The target is a THIF-type NAD/FAD binding fold domain-containing protein from Opisthokonta.

Target sequence: MKRMQSSNVLVSGLRGLGVEIAKNVILGGVKSVTLHDQGQAEWRDLSSQFYLREEDLGKNRAEVSQTRLAELNSYVPVVAYTEALTDDYLTPFQVGYKLHYPSTPIPG

Starting nanobody, numbered sequentially along the chain: QVQLVESGGGSVQAGGSLRLSCAASGQTGEIIYMGWFRQAPGKEREGVAALILTDDGTYYADSVKGRFTVSLDNAKNTVYLQMNSLKPEDTALYYCAALVLHKKGGNSYLLKRYWGQGTQVTVSA

Here is the predicted structure of the unmutated complex.
């Protein structure tokens, strides 16, 4: 069983549910979190998500969420990725945790 | 801000070899992943080979394993794709791609993907 502290987590879709998932795994002390979303914050997101403010409207949802979520646990790297998830071997979560943190080497 | 420039494409007979280069330049964060994609006429773009710059890990598509080798020249921020035993089905426009990690402050990072313009490889029967 893989422990939460050794997991690199990808959360795609930073709307209400996605933000709550990201919050829980960050507070749980995962190795890293990549927040993925191609969309922009809208008025309806403002009313349903405590992390968003009026000044965030029109900004990418993952980048806006990152600002708040990164403060929850300074030991957990929070990576924002705003582009399509189209490439099998250039995935954000495979590469987002290798460079700046103590980690187990990734099998080749 | 990051620019990728491919070179080394051309025409070759089946069984021949070519070496592609991809040079990275510009104001950059940490380049952590560089790879090669290709797109043949009428087909979707597909991944070919990639190098993880931090630990020299490599990935190859099954169709090119044993024939293609990816390598890095750290001094020049340049990745190479050595293509041996080329086949007509390797004919495609080859693109370099990179994932760059930009530190935003504290424990926050931005991961961005960059693409080159492409270099044509044509393999004659």
């Amino acid at each position: 069983m893989k422990r939460m502290q050794s997991s690199n987590v990808l959360v795609s879709g930073l709307r209400g549910l996605g933000v709550e998932i990201a919050k829980n795994v960050i507070l749980g002390g995962v190795k890293s979190v990549t927040l993925h979303d191609q969309g922009q914050a809208e008025w309806r997101d403002l009313s349903s998500q405590f992390y968003l403010r009026e000044e965030d409207l029109g900004k990418n949802r993952a980048e806006v969420s990152q600002t708040r979520l990164a403060e929850l646990n300074s030991y957990v790297p929070v990576v924002a990725y705003t582009e399509a998830l189209t490439d099998d071997y250039l995935t954000p979560f495979q590469v987002g945790y290798k460079l700046h943190y103590p980690s187990t080497p990734i099998p080749g | 801000q990051v620019q990728l420039v491919e070179s080394g494409g051309g025409s070759v007979q089946a069984g021949g070899s070519l070496r592609l280069s991809c040079a990275a330049s510009g104001q950059t964060g940490e380049i952590i992943y560089m790879g090669w994609f290709r797109q043949a006429p009428g087909k979707e773009r597909e991944g070919v080979a990639a190098l993880i710059l931090t630990d020299d890990g490599t990935y190859y598509a099954d169709s090119v394993k044993g024939r293609f080798t990816v390598s890095l020249d750290n001094a020049k921020n340049t990745v190479y794709l050595q293509m041996n035993s080329l086949k007509p089905e390797d004919t495609a426009l080859y693109y370099c791609a990179a994932l760059v990690l930009h530190k935003k402050g504290g424990n926050s990072y931005l991961l961005k993907r960059y693409w080159g313009q492409g270099t044509q490889v044509t393999v004659s029967a």

Every structure and change in binding described here is a computed prediction, not a measurement.

How would you rate Y33M + A50Q + L99W + N107H for predicted affinity: positive, negative or null? In the binder, Y33 touches target L90, A50 has no steady partner, and L99 touches target V95. N107, in CDR3, hydrogen-bonds to the backbone of target A70, N73 and V76.

Result: Negative. M33 meets target P92, Q50 grazes Y89 and W99 meets Y81. H107 keeps a main-chain bond to target V78 but loses asparagine's side-chain bonds, a plausible cost, though no edit is isolated.

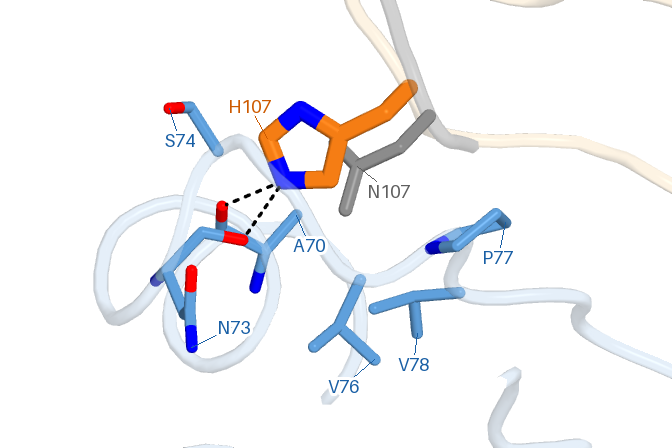
N107H beside target A70, N73 and V76, with the old side chain gray, the new one orange and target residues blue. In every panel, a dashed line is a polar contact in that particular model; the text counts only contacts that most of the models share.

Is the predicted effect of Y59E + N107Y + L110F + L111M positive, negative or null? Binder Y59, in CDR2, touches target Y89. In CDR3, N107 bonds to the target backbone, L110 rests on target A80, and L111 on Y81 and P92.

Result: Strongly negative, with no reliable binding position. Losing the N107 bonds may contribute, but there are no contacts to confirm it.

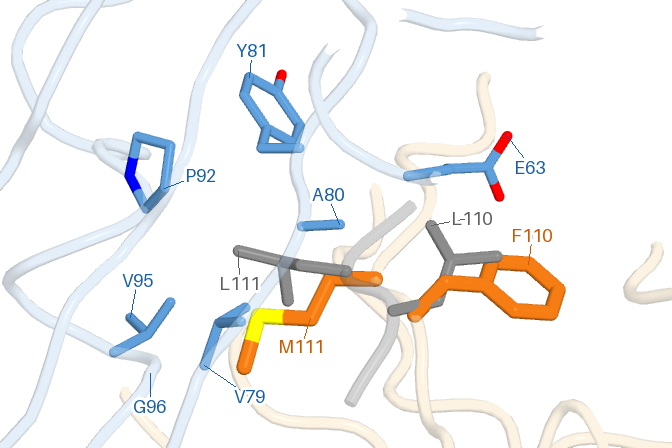
L111M and L110F, overlaid on the parent's pose, near target A80, Y81 and P92.

Is R113K predicted to make the nanobody a weaker binder? R113, late in CDR3, hydrogen-bonds to target T86 and, through its main chain, to E83.

Result: No, a stronger one. K113 keeps the E83 bond and trades T86 for a salt bridge with target D88. Binder Y33 also gains target T91 and P92, and binder A50 gains L90. Both side chains are positive, so lysine probably just places its charge better. This design becomes the parent sequence.

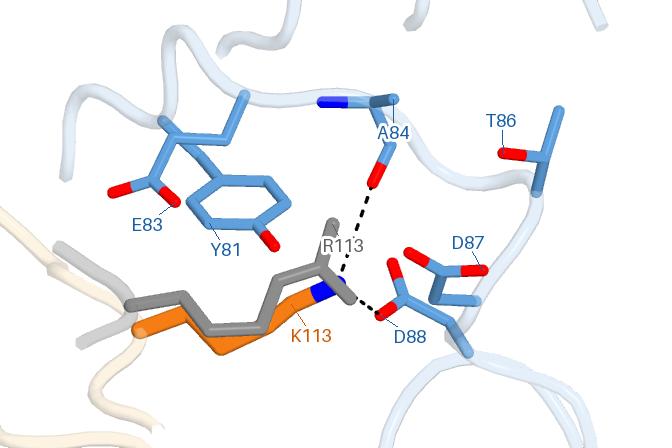
R113K with target E83, T86 and D88.

Which tag fits the predicted binding of S108R: better, worse or tie? The small CDR3 residue S108 lies against target Q66.

Result: Worse. R108 touches target Q66 and A70, but the binder shifts, and its Y33 and A50 lose the contacts they just gained. Arginine may be too bulky to fit beside this helix without moving the binder.

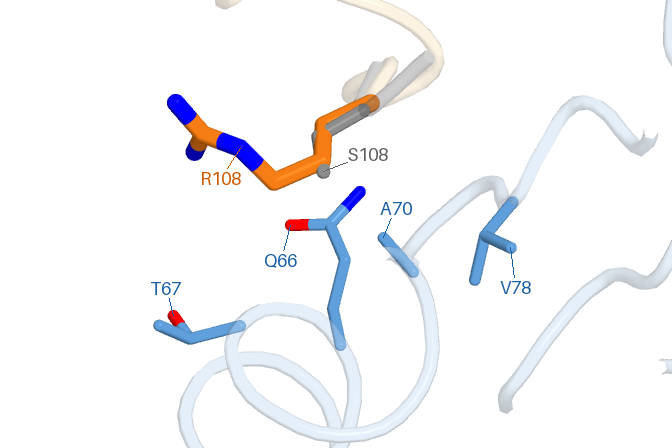
S108R with target Q66 and A70.

How might S108Y + Y109E + L110W + K113N affect recognition of the target? In CDR3, S108 touches target Q66, L110 touches A80, and K113 pairs with D88. Y109 lies against target P77 and V79, while its main chain bonds to Q66, V78 and A80.

Result: Predicted recognition suffers greatly, and the model cannot place the binder with confidence. The edits put a negative charge at a nonpolar contact, add bulk on either side and remove a salt bridge's positive partner. Any of these could matter.

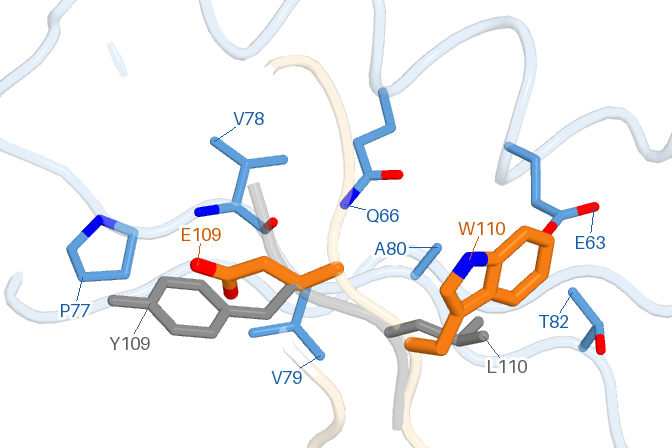
Y109E and L110W, overlaid on the parent's pose, near target P77, V79 and A80.

How would you rate I52V + L99I + Y109Q + L110I for predicted affinity? Binder I52, in CDR2, touches target P92 and V95, and binder L99 now touches Y81 and P92. Y109 covers target P77 and V79, and L110 meets A80.

Result: Strongly negative, with no dependable pose. The other edits are chemically mild, so suspicion falls on replacing an aromatic ring with polar glutamine.

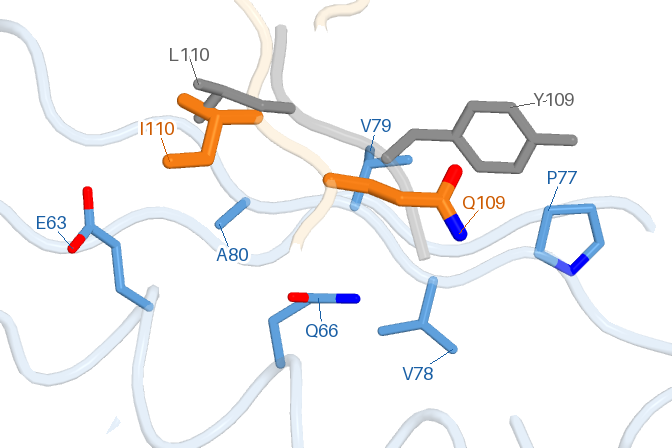
Y109Q and L110I near target P77, V79 and A80.

Is the expected effect of I52W + L99P + N107D + K113I positive, negative or null? Binder I52 and L99 both touch target P92, N107 bonds to the target backbone, and K113 pairs with D88.

Result: Strongly negative, and no convincing complex emerges. Aspartate lacks asparagine's hydrogen-bond donor, isoleucine cannot form a salt bridge, and proline restricts the backbone. Their separate costs are unknown.

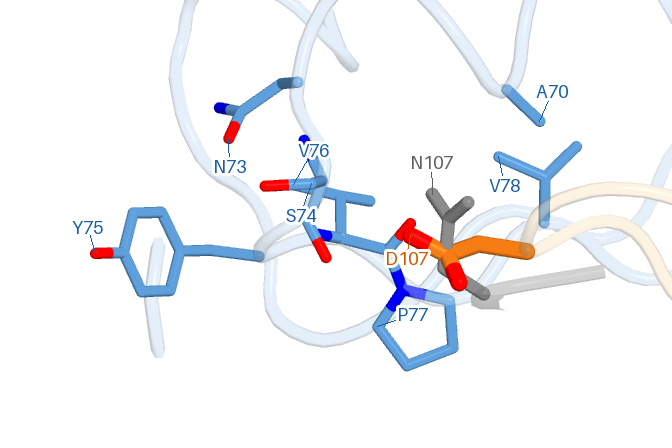
N107D, overlaid on the parent's pose, near target A70, N73 and V76.

Does Y109I weaken predicted binding? The binder's tyrosine lies over target P77 and V79, with its main chain paired to the target strand at V78 and A80.

Result: Yes, greatly. This edit alone leaves the binder without a reliable placement. Isoleucine is hydrophobic too, so that property is evidently not enough. Tyrosine's broad, flat ring probably supports the strand pairing in a way a shorter, branched side chain cannot.

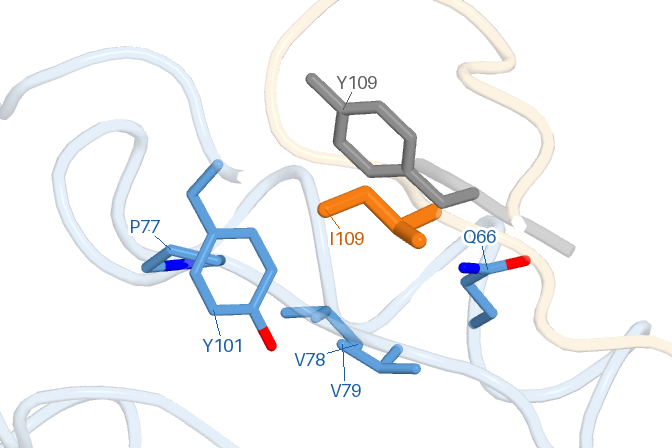
Y109I near target P77, V78 and V79.

Would you tag Y33L + N107F + Y109L + L110V as better, worse or a tie? Binder Y33, in CDR1, touches target L90, T91 and P92. N107 bonds to the target backbone, Y109 covers P77 and V79, and L110 touches A80.

Result: Far worse in predicted binding, with no trustworthy pose. Both the asparagine's amide and the ring at binder position 109 are gone, and either loss might contribute.

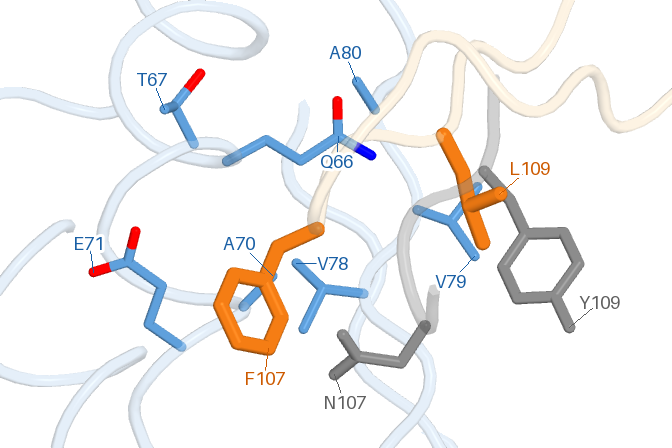
N107F and Y109L, overlaid on the parent's pose, near target A70, V78 and V79.

What might Y59F + N107L + S108Y + L111I do to recognition? Binder Y59 now touches target V95, and L111 touches Y81 and F93. N107 bonds to the backbone around target N73, and S108 sits against Q66.

Result: Predicted recognition suffers badly, and the binder's position is uncertain. Lost hydrogen bonds at binder position 107 and crowding at 108 would fit the earlier designs.

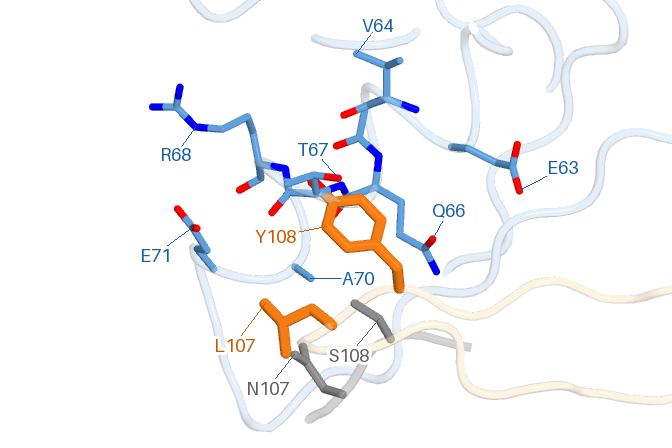
N107L and S108Y, overlaid on the parent's pose, near target Q66, T67 and A70.

Would you rate Y33A + V100I + K104L + L110K as positive, negative or null for predicted affinity? Binder Y33 touches target L90, T91 and P92. In CDR3, V100 has no steady partner, K104 hydrogen-bonds to target Q66, and L110 rests on A80.

Result: Positive. K110 forms a salt bridge with target E63. A33 only brushes target L90, L104 only brushes Q66, and I100 still lacks a steady contact. The binder shifts, bringing its F37 against target L90 and its A50 and Y59 against Y89. The salt bridge is an appealing explanation, but it is not isolated. All four edits enter the parent sequence.

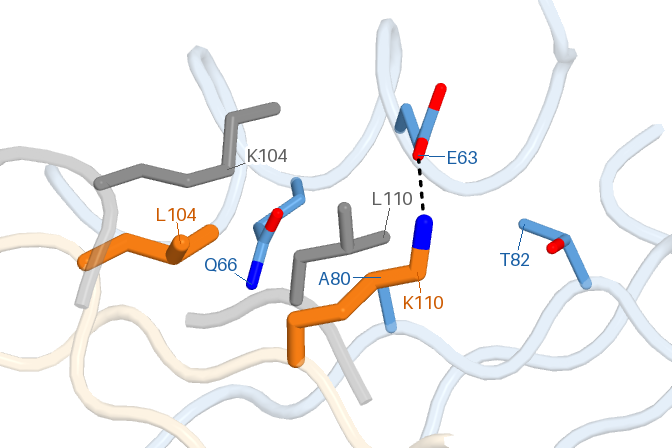
L110K and K104L with target E63, Q66 and A80.

Is the predicted effect of A50V + Y59F + S108G + Y109L positive, negative or null? Binder A50 and Y59 both touch target Y89, S108 touches Q66, and Y109 covers P77 and V79.

Result: Strongly negative. V50 and F59 still reach target Y89, but G108 hardly meets Q66. L109 keeps target V79 and A80 while losing P77 and the bonds to Q66 and V78. Binder N107 also loses its bonds to target A70 and N73. A smaller side chain at 109 and a flexible glycine next door may loosen this whole stretch.

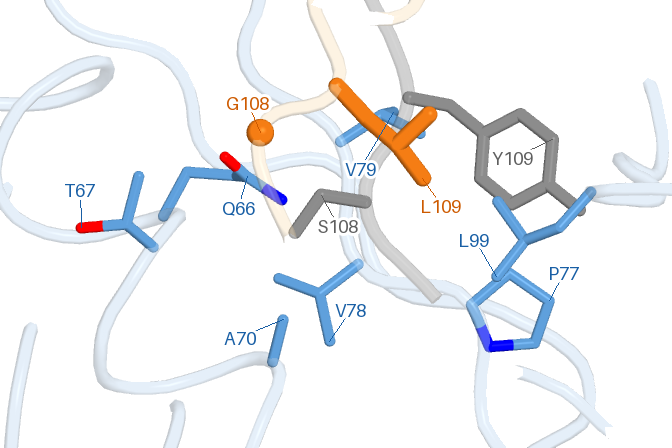
Y109L and S108G near target Q66, P77 and V79.

Is I32L + K103P + K110E + K113R expected to make a weaker binder? Binder I32, in CDR1, touches target K98, and K103 has no steady partner. K110 pairs with target E63, while K113 pairs with D88 and also contacts L90.

Result: Yes, much weaker, with no credible pose. E110 would face the like charge of target E63, and R113 undoes an earlier gain. Proline may also distort CDR3.

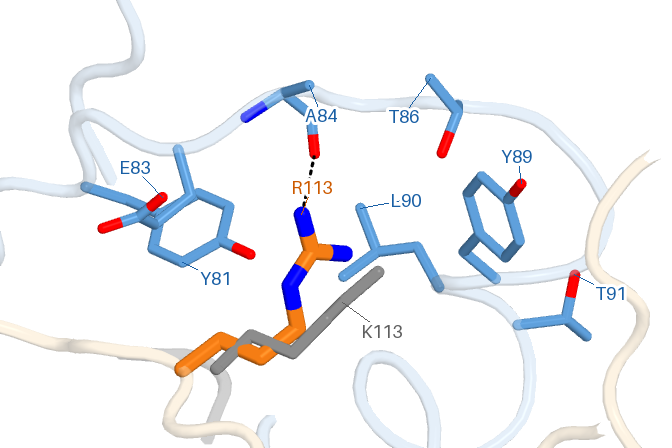
K113R near target E83, T86 and L90.

Better, worse or tie: which tag suits L111K? The binder's leucine rests against target Y81 and P92, and its main chain bonds to A80.

Result: Worse in predicted binding. K111 keeps the A80 bond and touches target V79 and Y81, but loses P92. Binder L99 also loses target T91, and K113 its bond to L90. With no salt bridge to compensate, a charge probably suits this nonpolar patch poorly.

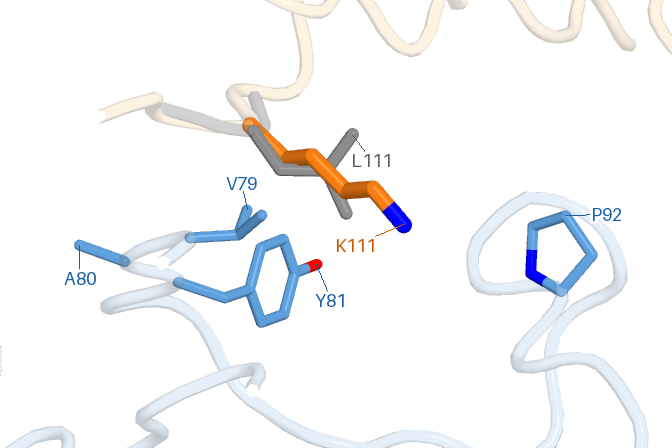
L111K with target V79, Y81 and P92.

How might recognition respond to E30I + I32L + Y109L + K110L? In CDR1, E30 grazes target K98 and I32 lies against it. Binder Y109 covers target P77 and V79, and K110 pairs with E63.

Result: Predicted recognition suffers greatly. Neither new CDR1 residue holds a steady contact, L110 trades the salt bridge for target A80, and binder K113 loses its bond to E83. L109 keeps its main-chain bonds but misses target P77, suggesting that strand pairing alone is insufficient.

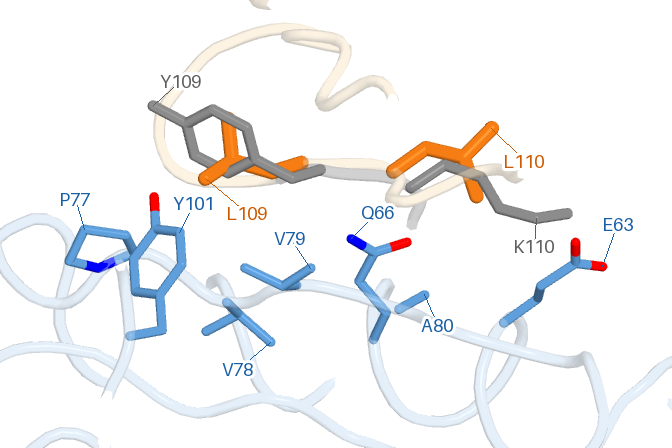
Y109L and K110L with target E63, P77, V79 and A80.

How would you rate L101F + G106D + Y109V + L111F for predicted affinity? In CDR3, L101 touches target V79 and target L99, and G106 has no steady partner. Y109 covers target P77 and V79, and L111 meets Y81 and P92.

Result: Strongly negative, and no placement is dependable. Valine is branched like isoleucine and smaller still, so losing Y109 may be explanation enough.

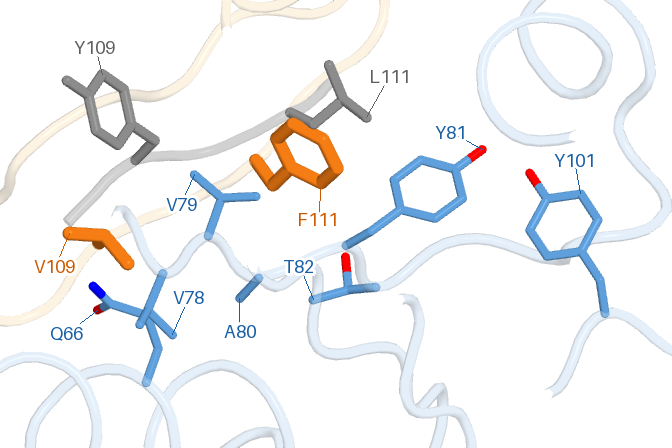
L111F and Y109V near target V79, A80 and Y81.

Is the predicted effect of N107L positive, negative or null? The binder's asparagine bonds to the backbone of target A70, N73 and V76, and touches A70 and S74.

Result: Negative. L107 lies against target S74, V76 and P77 and keeps the main-chain bond to V78, but its side chain cannot hydrogen-bond. Leucine is close to asparagine in size, so the amide chemistry appears to be what counts.

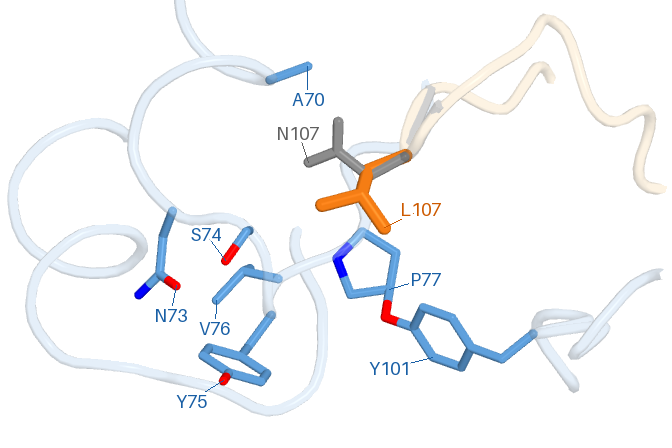
N107L with target A70, N73, S74 and V76.

The best design carries Y33A + V100I + K104L + L110K + R113K. It is predicted to bind better than the starting nanobody, with moderate confidence in the modelled interface.

Final sequence: QVQLVESGGGSVQAGGSLRLSCAASGQTGEIIAMGWFRQAPGKEREGVAALILTDDGTYYADSVKGRFTVSLDNAKNTVYLQMNSLKPEDTALYYCAALILHKLGGNSYKLKKYWGQGTQVTVSA

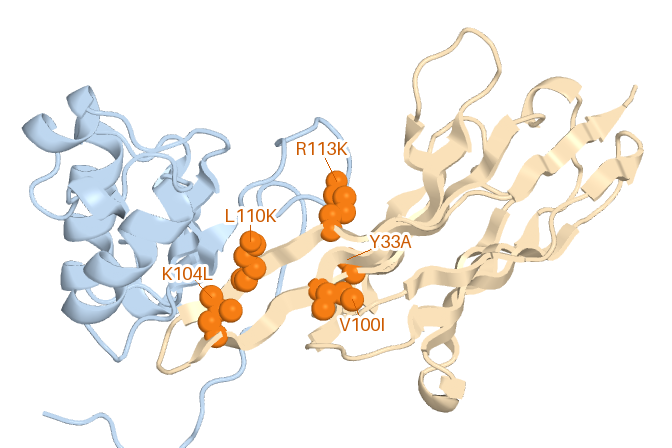
The whole final complex, with the target pale blue, the binder pale orange and side chains that differ from the start as orange spheres.

The predictions favor a binder whose CDR3 pairs with the target strand at V78 and A80 through the main chain of positions 107, 109 and 111. Along that stretch, they favor asparagine at 107 to bond with the target backbone, small serine at 108 beside target Q66, tyrosine at 109 over target P77 and V79, and leucine at 111 against target Y81 and P92. Lysine at 113 suits target D88. Lysine at 110 appears to suit target E63, though it arrived with other edits. Binder F37, A50 and Y59 add contacts around target Y89 and L90, while the large ring at binder position 33 seems dispensable.

Above all, the predictions argue against replacing Y109, since every design that does so fares far worse, although no other aromatic residue is tried there. They also disfavor losing the amide at 107, adding bulk at 108, placing lysine at 111 and, less certainly, putting a negative charge opposite target E63.